# Interface mutations in a minibinder against a DUF86 domain-containing protein

The target is a DUF86 domain-containing protein from Hyphomicrobiales.

Target sequence: MAREVRHFIADIIRAITVVDQAVGGKSFDDYQRDSVLRFAIERAIEIVSEASRRIPDELLAVRPEIEWRRVRGIGNVLRHEYHGLSDKIIWGVVVDELPKLRIAMQAIDEAAAKD

Starting binder sequence: SNPFYEVLDGFVEALDRLEELEARLIAEGLTPPAAKRRLRAGDGENGRLAQEPFRRLDRLFRRERRLFRASQ

Predicted complex (target, then binder):
């Protein structure tokens, strides 16, 4: 159980790391101009979202300040055919939310390791 | 409060509701494509209930476009 969950936690941290490396030093305008980067970031966020659905609520509760319904739901928003999210919202998630999520995932990983 | 996150949370909630209604139809024996068609058509109780989240998605799309235009 704990080993499988830690696999999903590692996937999330790895995806956040890839995003950080891809957007390092870039502006929102740079992001808007690079369609390949936009697709890669959206896919990474989908990976984060899908993996977070595999983490038990008991472990997510270690970091209750994270809006877990949002994290678990954003992948579905990105996949649906209704065109929901602008580049502005996605960029905000990358800049403001993924760093907080990385810290939360590290704490949750430590909690999972103690089981 | 950040209005872009209000829009994002609204999308999450509306899509969660539609998935719940789809799951009810699948549990009643429909295939996933048939369930989606019923929800979009507004047929039956679950189809009628799906119309509110569909309208919410339309409102959220329009709100997001207004927020984006205002941010330029």
């Amino acid at each position: 159980m704990a080993r499988e969950v830690r696999h999903f936690i590692a996937d999330i941290i790895r995806a956040i790391t890839v995003v950080d490396q891809a957007v390092g030093g870039k502006s929102f305008d740079d992001y808007q101009r690079d369609s390949v980067l936009r697709f890669a970031i959206e896919r990474a966020i989908e990976i984060v979202s899908e993996a977070s659905r595999r983490i038990p609520d008991e472990l997510l509760a270690v970091r209750p300040e994270i809006e877990w319904r949002r994290v678990r739901g954003i992948g579905n928003v990105l996949r649906h055919e209704y065109h929901g999210l602008s580049d502005k919202i996605i960029w905000g998630v990358v800049v403001d939310e993924l760093p907080k999520l990385r810290i939360a995932m590290q704490a949750i990983d430590e909690a999972a390791a103690k089981d | 409060s950040n209005p872009f996150y209000e829009v994002l949370d609204g999308f999450v909630e509306a899509l969660d509701r539609l998935e719940e209604l789809e799951a009810r139809l699948i549990a009643e024996g429909l295939t996933p494509p048939a369930a989606k068609r019923r929800l979009r058509a507004g047929d039956g109780e679950n189809g009628r209930l799906a119309q509110e989240p569909f309208r919410r998605l339309d409102r959220l799309f329009r709100r997001e476009r207004r927020l984006f235009r205002a941010s330029q």

All structures and outcomes described here are computed predictions of the interface, and none has been checked by experiment.

(1) With the starting binder as the parent sequence, Y5F removes a hydroxyl from helix 1. Y5 rests against target R70 and E97, hydrogen-bonding to E97 and the backbone of G92. The variant comes out behind in the prediction and is set aside. Its placement on the target is uncertain, but phenylalanine cannot make the hydroxyl's hydrogen bonds, which probably matter in this background.

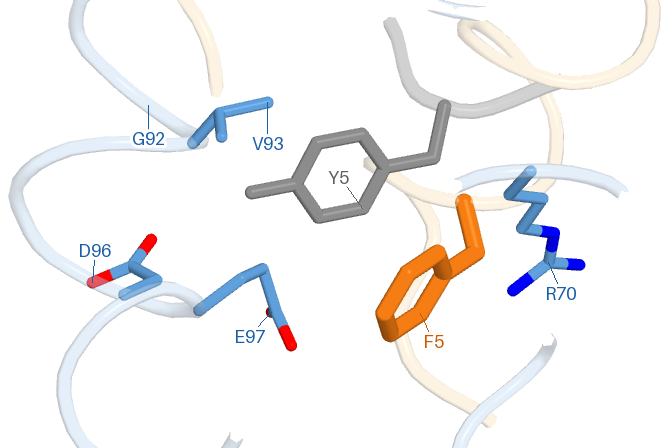
Y5F, with the old side chain in gray, the new one in orange, and target R70, G92, V93, D96 and E97 in blue. Each close-up shows one of several predicted models, with close polar atoms joined by dashes; a bond that most other predictions lack is treated as absent in the text.

(2) F4W, Y5E and L8V alter the beginning of helix 1. Beside Y5 and its hydrogen bonds, F4 touches target K88 and I89, while L8 lies against target R70, I74, L85 and I89. Predicted affinity falls sharply, and the parent sequence stays. No reliable bound structure emerges. Glutamate near target E97 and a shorter side chain at position 8 are both plausible liabilities, though their effects cannot be separated.

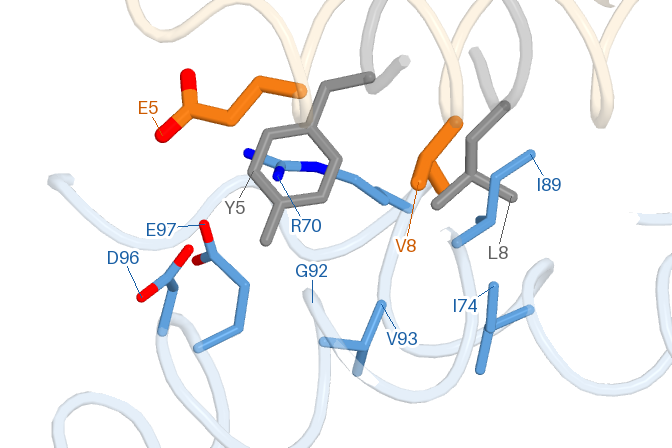
Y5E and L8V among target residues including R70, I74, I89 and E97.

(3) D16E lengthens a helix 1 acid that forms a salt bridge with target R69, and R40D replaces a helix 2 arginine that leans on and hydrogen-bonds to target Y82. The pair is predicted to impair binding and is dropped. The new contacts cannot be assigned with confidence, so disruption at either site is only a possibility.

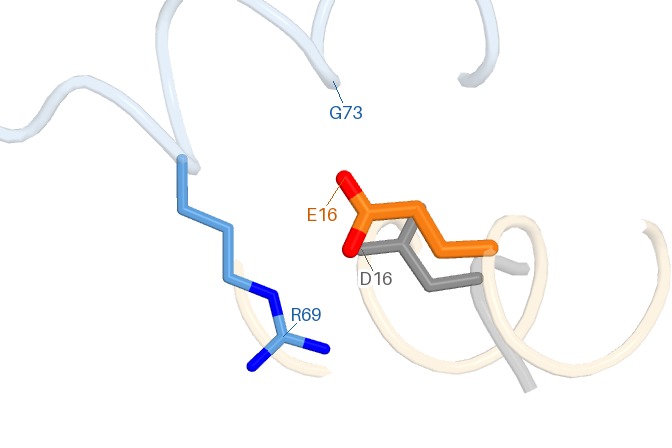
D16E near target R69 and G73, with the variant superimposed on the parent's pose.

(4) F11K puts a charged residue in helix 1 where phenylalanine contacts target V77 and L85. Predicted affinity rises greatly, and this variant becomes the parent sequence. K11 still touches V77 and adds a hydrogen bond to the backbone of target G84, while binder L57 loses its contact with target Y82. Lysine probably suits this site because its hydrocarbon stem can cover the valine while its amine reaches polar groups that a phenyl ring cannot satisfy.

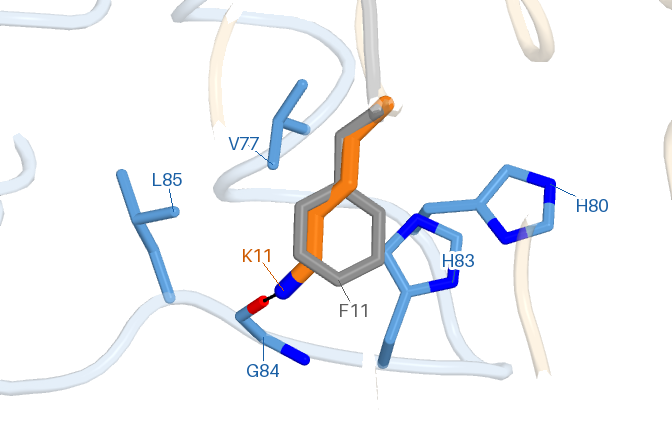
F11K beside target V77, H80, H83, G84 and L85.

(5) K11E reverses the charge of the lysine that engages target V77 and G84, while L57I changes a helix 3 residue that only grazes target H83. The combination is computed to be strongly unfavorable and is not kept. Without a dependable model of the complex, suspicion falls mainly on E11, which cannot donate lysine's hydrogen bond and may repel target E81. A contribution from L57I cannot be excluded.

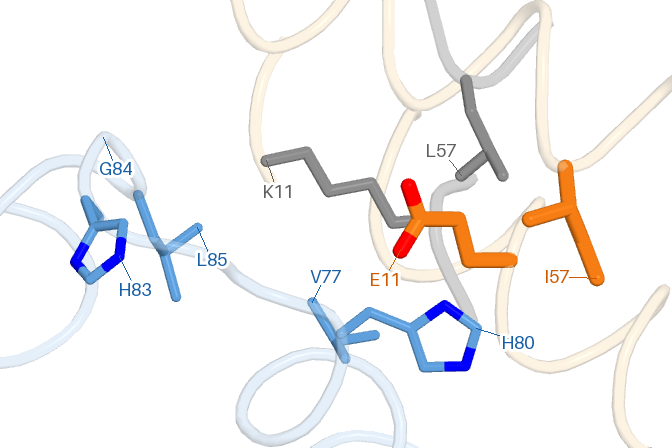
K11E and L57I with target V77, H80, H83, G84 and L85.

(6) Y5F is combined with E19D in helix 1 and F61R in helix 3. In the parent sequence, Y5 hydrogen-bonds to target G92 and E97, E19 pairs with target R53, and F61 lies on target H83. The variant comes out ahead in the prediction, and all three mutations are carried forward. F5 settles against target R70, G92, V93, D96 and E97, and D19 hydrogen-bonds to target N76. Both R61 and K11 now form salt bridges with target E81, the lysine giving up its G84 bond. Binder L15 and R40 lose contact with target N76 and Y82, respectively. Since Y5F alone is unfavorable in the starting background, the charge pairing around E81 is a plausible, though unisolated, source of the gain.

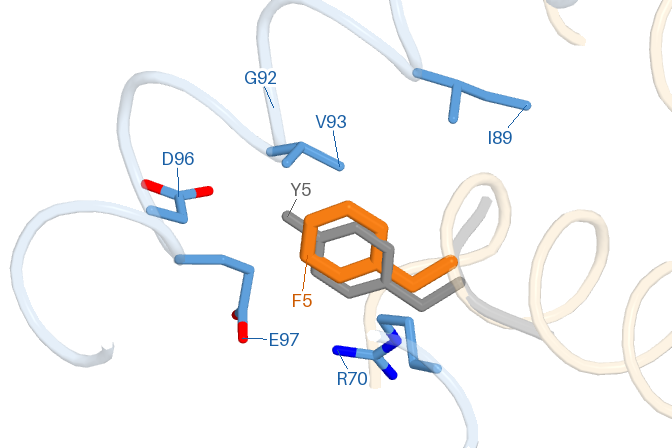
Y5F surrounded by target R70, I89, G92, V93, D96 and E97.

(7) L15Y replaces a helix 1 leucine that touches target V77 and H80, and F68V shrinks a helix 3 residue lying against target S86 and K88. Together they are predicted to improve binding, and both enter the parent sequence. Y15 keeps the leucine's partners and extends to target E81, with which it forms a hydrogen bond. Binder D19 gains a hydrogen bond to target H80, whereas V68 only brushes S86. The contacts suggest tyrosine as the main contributor, its ring preserving packing while its hydroxyl serves the acid, but neither mutation is tested alone.

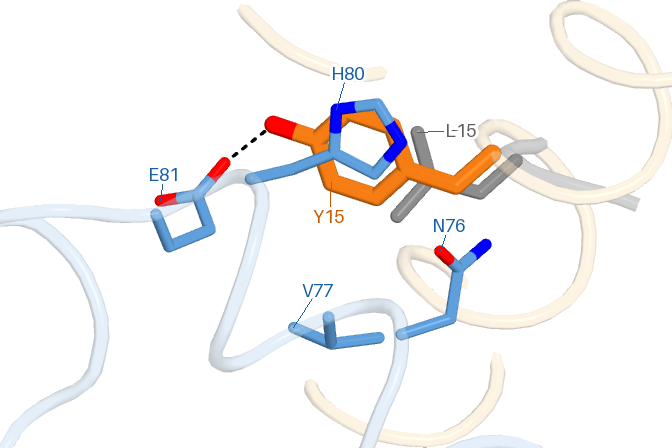
L15Y next to target N76, V77, H80 and E81.

(8) R61H exchanges the helix 3 arginine that forms a salt bridge with target E81. The mutation is predicted to be neutral, and arginine is retained. H61 sits against E81 and hydrogen-bonds to it, which suggests that a hydrogen-bond donor can stand in for a full positive charge here.

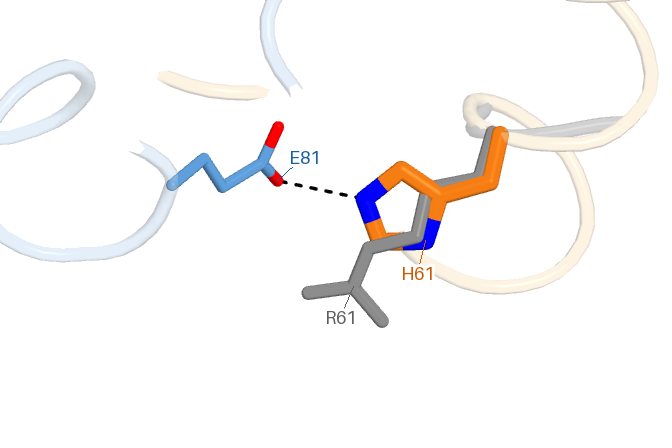
R61H beside target E81.

(9) D19I, R61P and E64N change three polar residues. D19 hydrogen-bonds to target N76 and H80, and R61 pairs with target E81. E64, in helix 3, touches target I89 and bonds to the side chain and backbone of S86, although it lies near the like-charged E81. The set is predicted to be severely deleterious and is discarded. The bound geometry is unresolved, but isoleucine has no hydrogen-bonding side chain, proline may distort helix 3, and asparagine may fall short of S86.

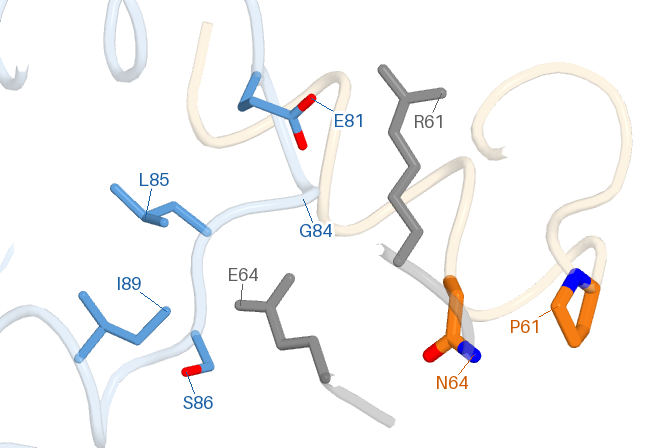
E64N and R61P, overlaid on the parent's pose, with target E81, G84, L85, S86 and I89.

(10) V12S, E13D and Y15K fall in the middle of helix 1. V12 covers target G73 and V77, E13 forms a salt bridge with target R69, and Y15 spans target V77, H80 and E81. This variant comes out far behind in the prediction, leaving the parent sequence in place. It cannot be positioned reliably. Loss of the valine and the aromatic ring around V77 may be responsible, although the shorter acid could also contribute.

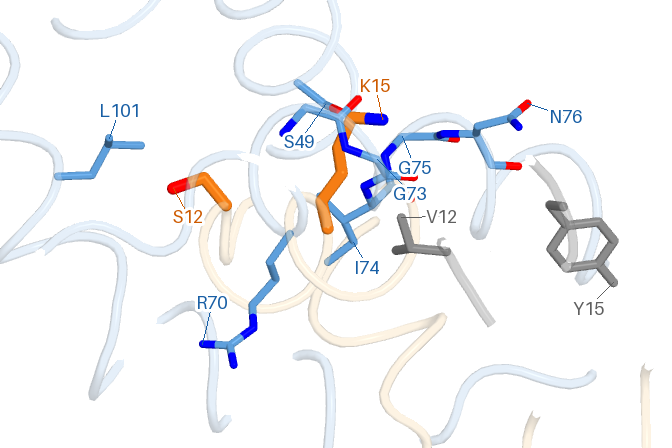
Y15K and V12S, superimposed on the parent's pose, with target residues including R70, G73, I74 and N76.

(11) N2D adds a negative charge to the binder's N-terminal loop, where asparagine makes only glancing contact with target D96. Predicted affinity is essentially unchanged, and the mutation is not adopted. D2 lies close to the like-charged D96, but a loop at the edge of the interface can presumably tolerate the repulsion.

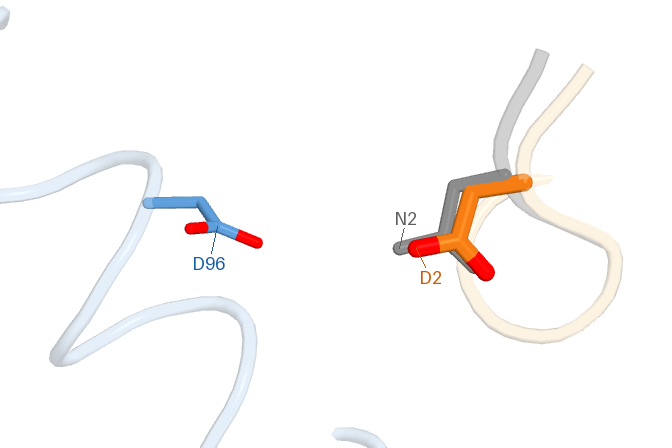
N2D near target D96.

(12) V68M lengthens the helix 3 side chain that scarcely reaches target S86. The variant comes out level in the prediction, so valine stays. M68 contacts both S86 and K88 of the target, as the original phenylalanine does. Restoring this packing brings no evident gain, implying that it contributes little.

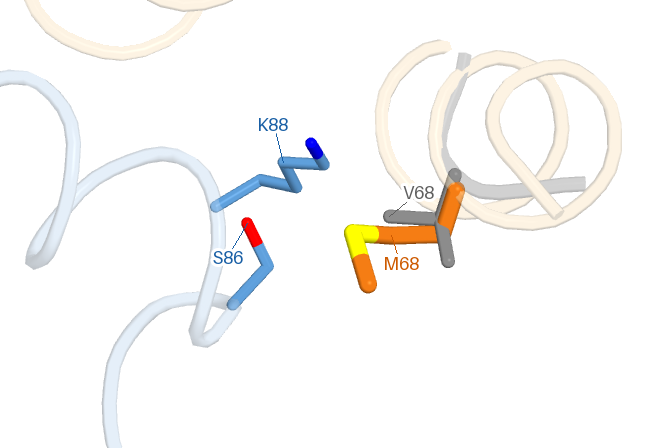
V68M alongside target S86 and K88.

(13) F4W enlarges the ring that lies on target K88 and I89, D19S shortens the partner of target N76 and H80, and R38A removes a helix 2 side chain with no persistent target contact. The net effect is computed to be neutral, and none is carried forward. W4 keeps the same partners, S19 just skims N76, and binder V12 gains contact with target R69. Position 4 appears to accept a larger aromatic residue, and the D19 hydrogen bonds seem dispensable unless the other changes compensate.

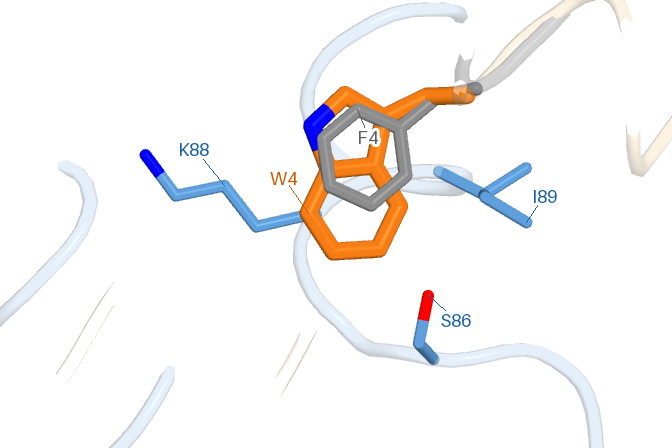
F4W with target S86, K88 and I89.

(14) V12L enlarges the residue over target G73 and V77, while V68G removes a side chain in marginal contact with target S86. Predicted affinity falls, and both valines are retained. L12 meets target R69, R70 and G73 but no longer V77, and G68 makes no lasting contact. Leucine may fit the close approach to G73 less well, or glycine may weaken the end of helix 3; this variant does not distinguish the two.

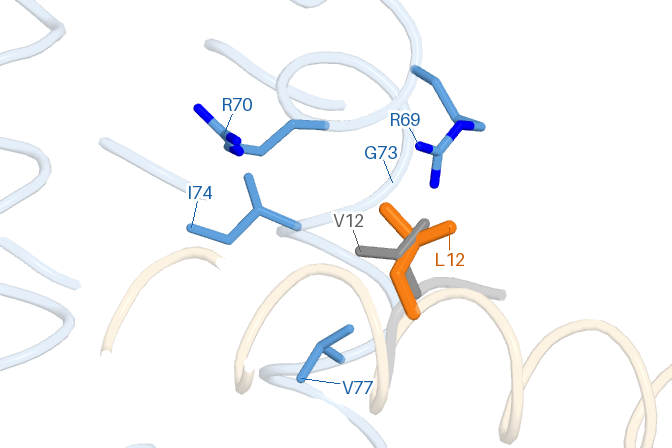
V12L among target R69, R70, G73, I74 and V77.

(15) D19S is now joined by R24A in helix 1 and T31S in the following loop. Of the original residues, only D19 steadily engages the target, through N76 and H80. The combination is predicted to be neutral, and the parent sequence stands. Again S19 hardly reaches N76, and binder V12 picks up target R69. The same result with different accompanying mutations strengthens the inference that position 19 does not require aspartate.

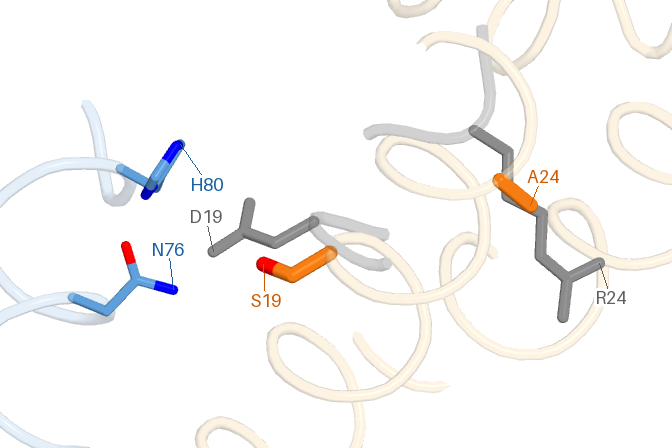
D19S and R24A, shown with target N76 and H80.

(16) K11Y replaces the lysine that touches target V77 and pairs with E81, and V12I extends the valine over target G73 and V77. They come with P33A, at a helix 2 position lacking steady target contact. Predicted affinity holds about constant, and the variant is not taken up. Y11 lies against target V77, E81 and L85, while I12 keeps the valine's partners and adds target R70. Binder E64 is also no longer close to E81. Added packing and reduced repulsion may offset the lost salt bridge, and tyrosine, like lysine, offers a nonpolar body with a polar tip.

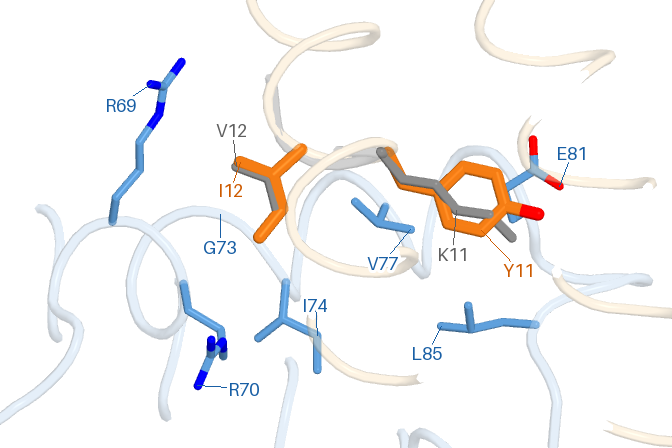
V12I and K11Y with target residues including R70, G73, V77, E81 and L85.

(17) K11G removes the side chain that contacts target V77 and E81. The mutation is computed to be unfavorable, and lysine is kept. G11 makes only faint contact with V77, and the salt bridge is gone. Binder E64 again ceases to crowd E81, but glycine, unlike tyrosine, supplies no replacement packing. That deficit, perhaps with glycine's low helix propensity, probably explains the decline.

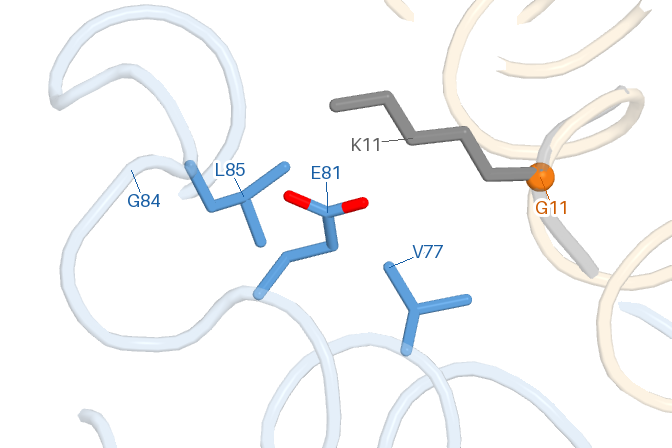
K11G near target V77, E81, G84 and L85.

(18) L8I, D9E and D19N are all in helix 1. L8 nestles among target R70, I74, V77 and I89, D9 forms a salt bridge with target R70, and D19 bonds to target N76 and H80. The set is predicted to impair binding greatly and is rejected. I8 trades V77 for target L85, E9 keeps its salt bridge but approaches the like-charged target E67, and N19 bonds only to N76. Binder K11 regains its bond to target G84, but F4 loses target K88, and F5 loses target G92 and V93. Since position 19 tolerates serine, the likelier causes are the β-branched isoleucine unsettling the neighboring aromatic residues and repulsion at E9, although no mutation is isolated.

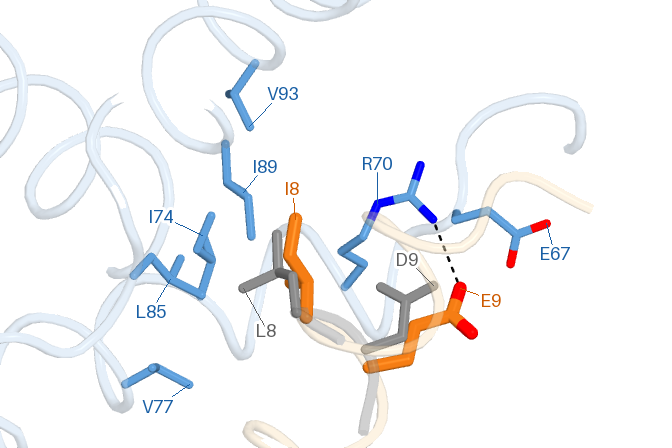
L8I and D9E with target residues including E67, R70, I74, V77 and L85.

The best design overall is variant 7, which carries Y5F, F11K, L15Y, E19D, F61R and F68V and comes out far ahead of the starting binder in the prediction. Its interface is modelled with confidence.

Final sequence: SNPFFEVLDGKVEAYDRLDELEARLIAEGLTPPAAKRRLRAGDGENGRLAQEPFRRLDRLRRRERRLVRASQ

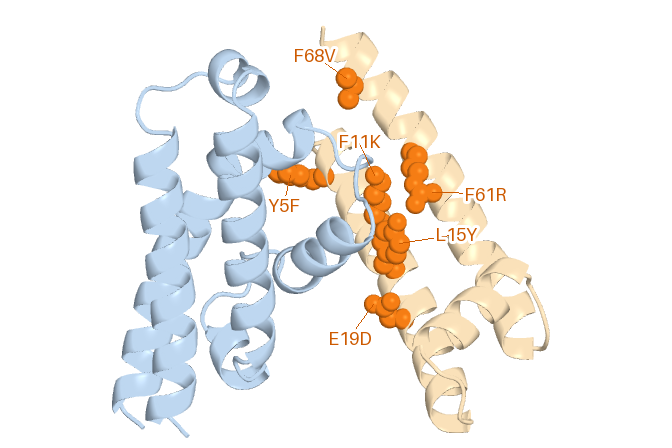
The final complex, with the target in pale blue, the binder in pale orange, and side chains that differ from the start as orange spheres.

Against this target, the predictions favor a helix with a closely fitted nonpolar face. Aromatic residues at binder positions 4 and 5 cover target K88 and I89 and the surface from G92 to E97. Leucine at 8 sits among target R70, I74, V77 and I89, and valine or isoleucine at 12 covers target G73 and V77. Alongside this face, binder acids at 9, 13 and 16 pair with target R70 and R69.

The predictions also favor surrounding target E81 with positive charges or hydrogen-bond donors: lysine at binder position 11, tyrosine at 15, and arginine or histidine at 61. The evidence is clearest at 11, which seems to need a long side chain that covers target V77 and ends in a polar, nonacidic group. Binder E64 adds hydrogen bonds to target S86, while positions 2, 19 and 68 allow some variation.

The predictions argue against phenylalanine or glycine at binder position 11. Less certainly, because the mutations come in groups, they disfavor acids at 5 or 11, β-branched residues at 8, a longer acid at 9, loss of packing on target V77 from 12 and 15, and proline within helix 3.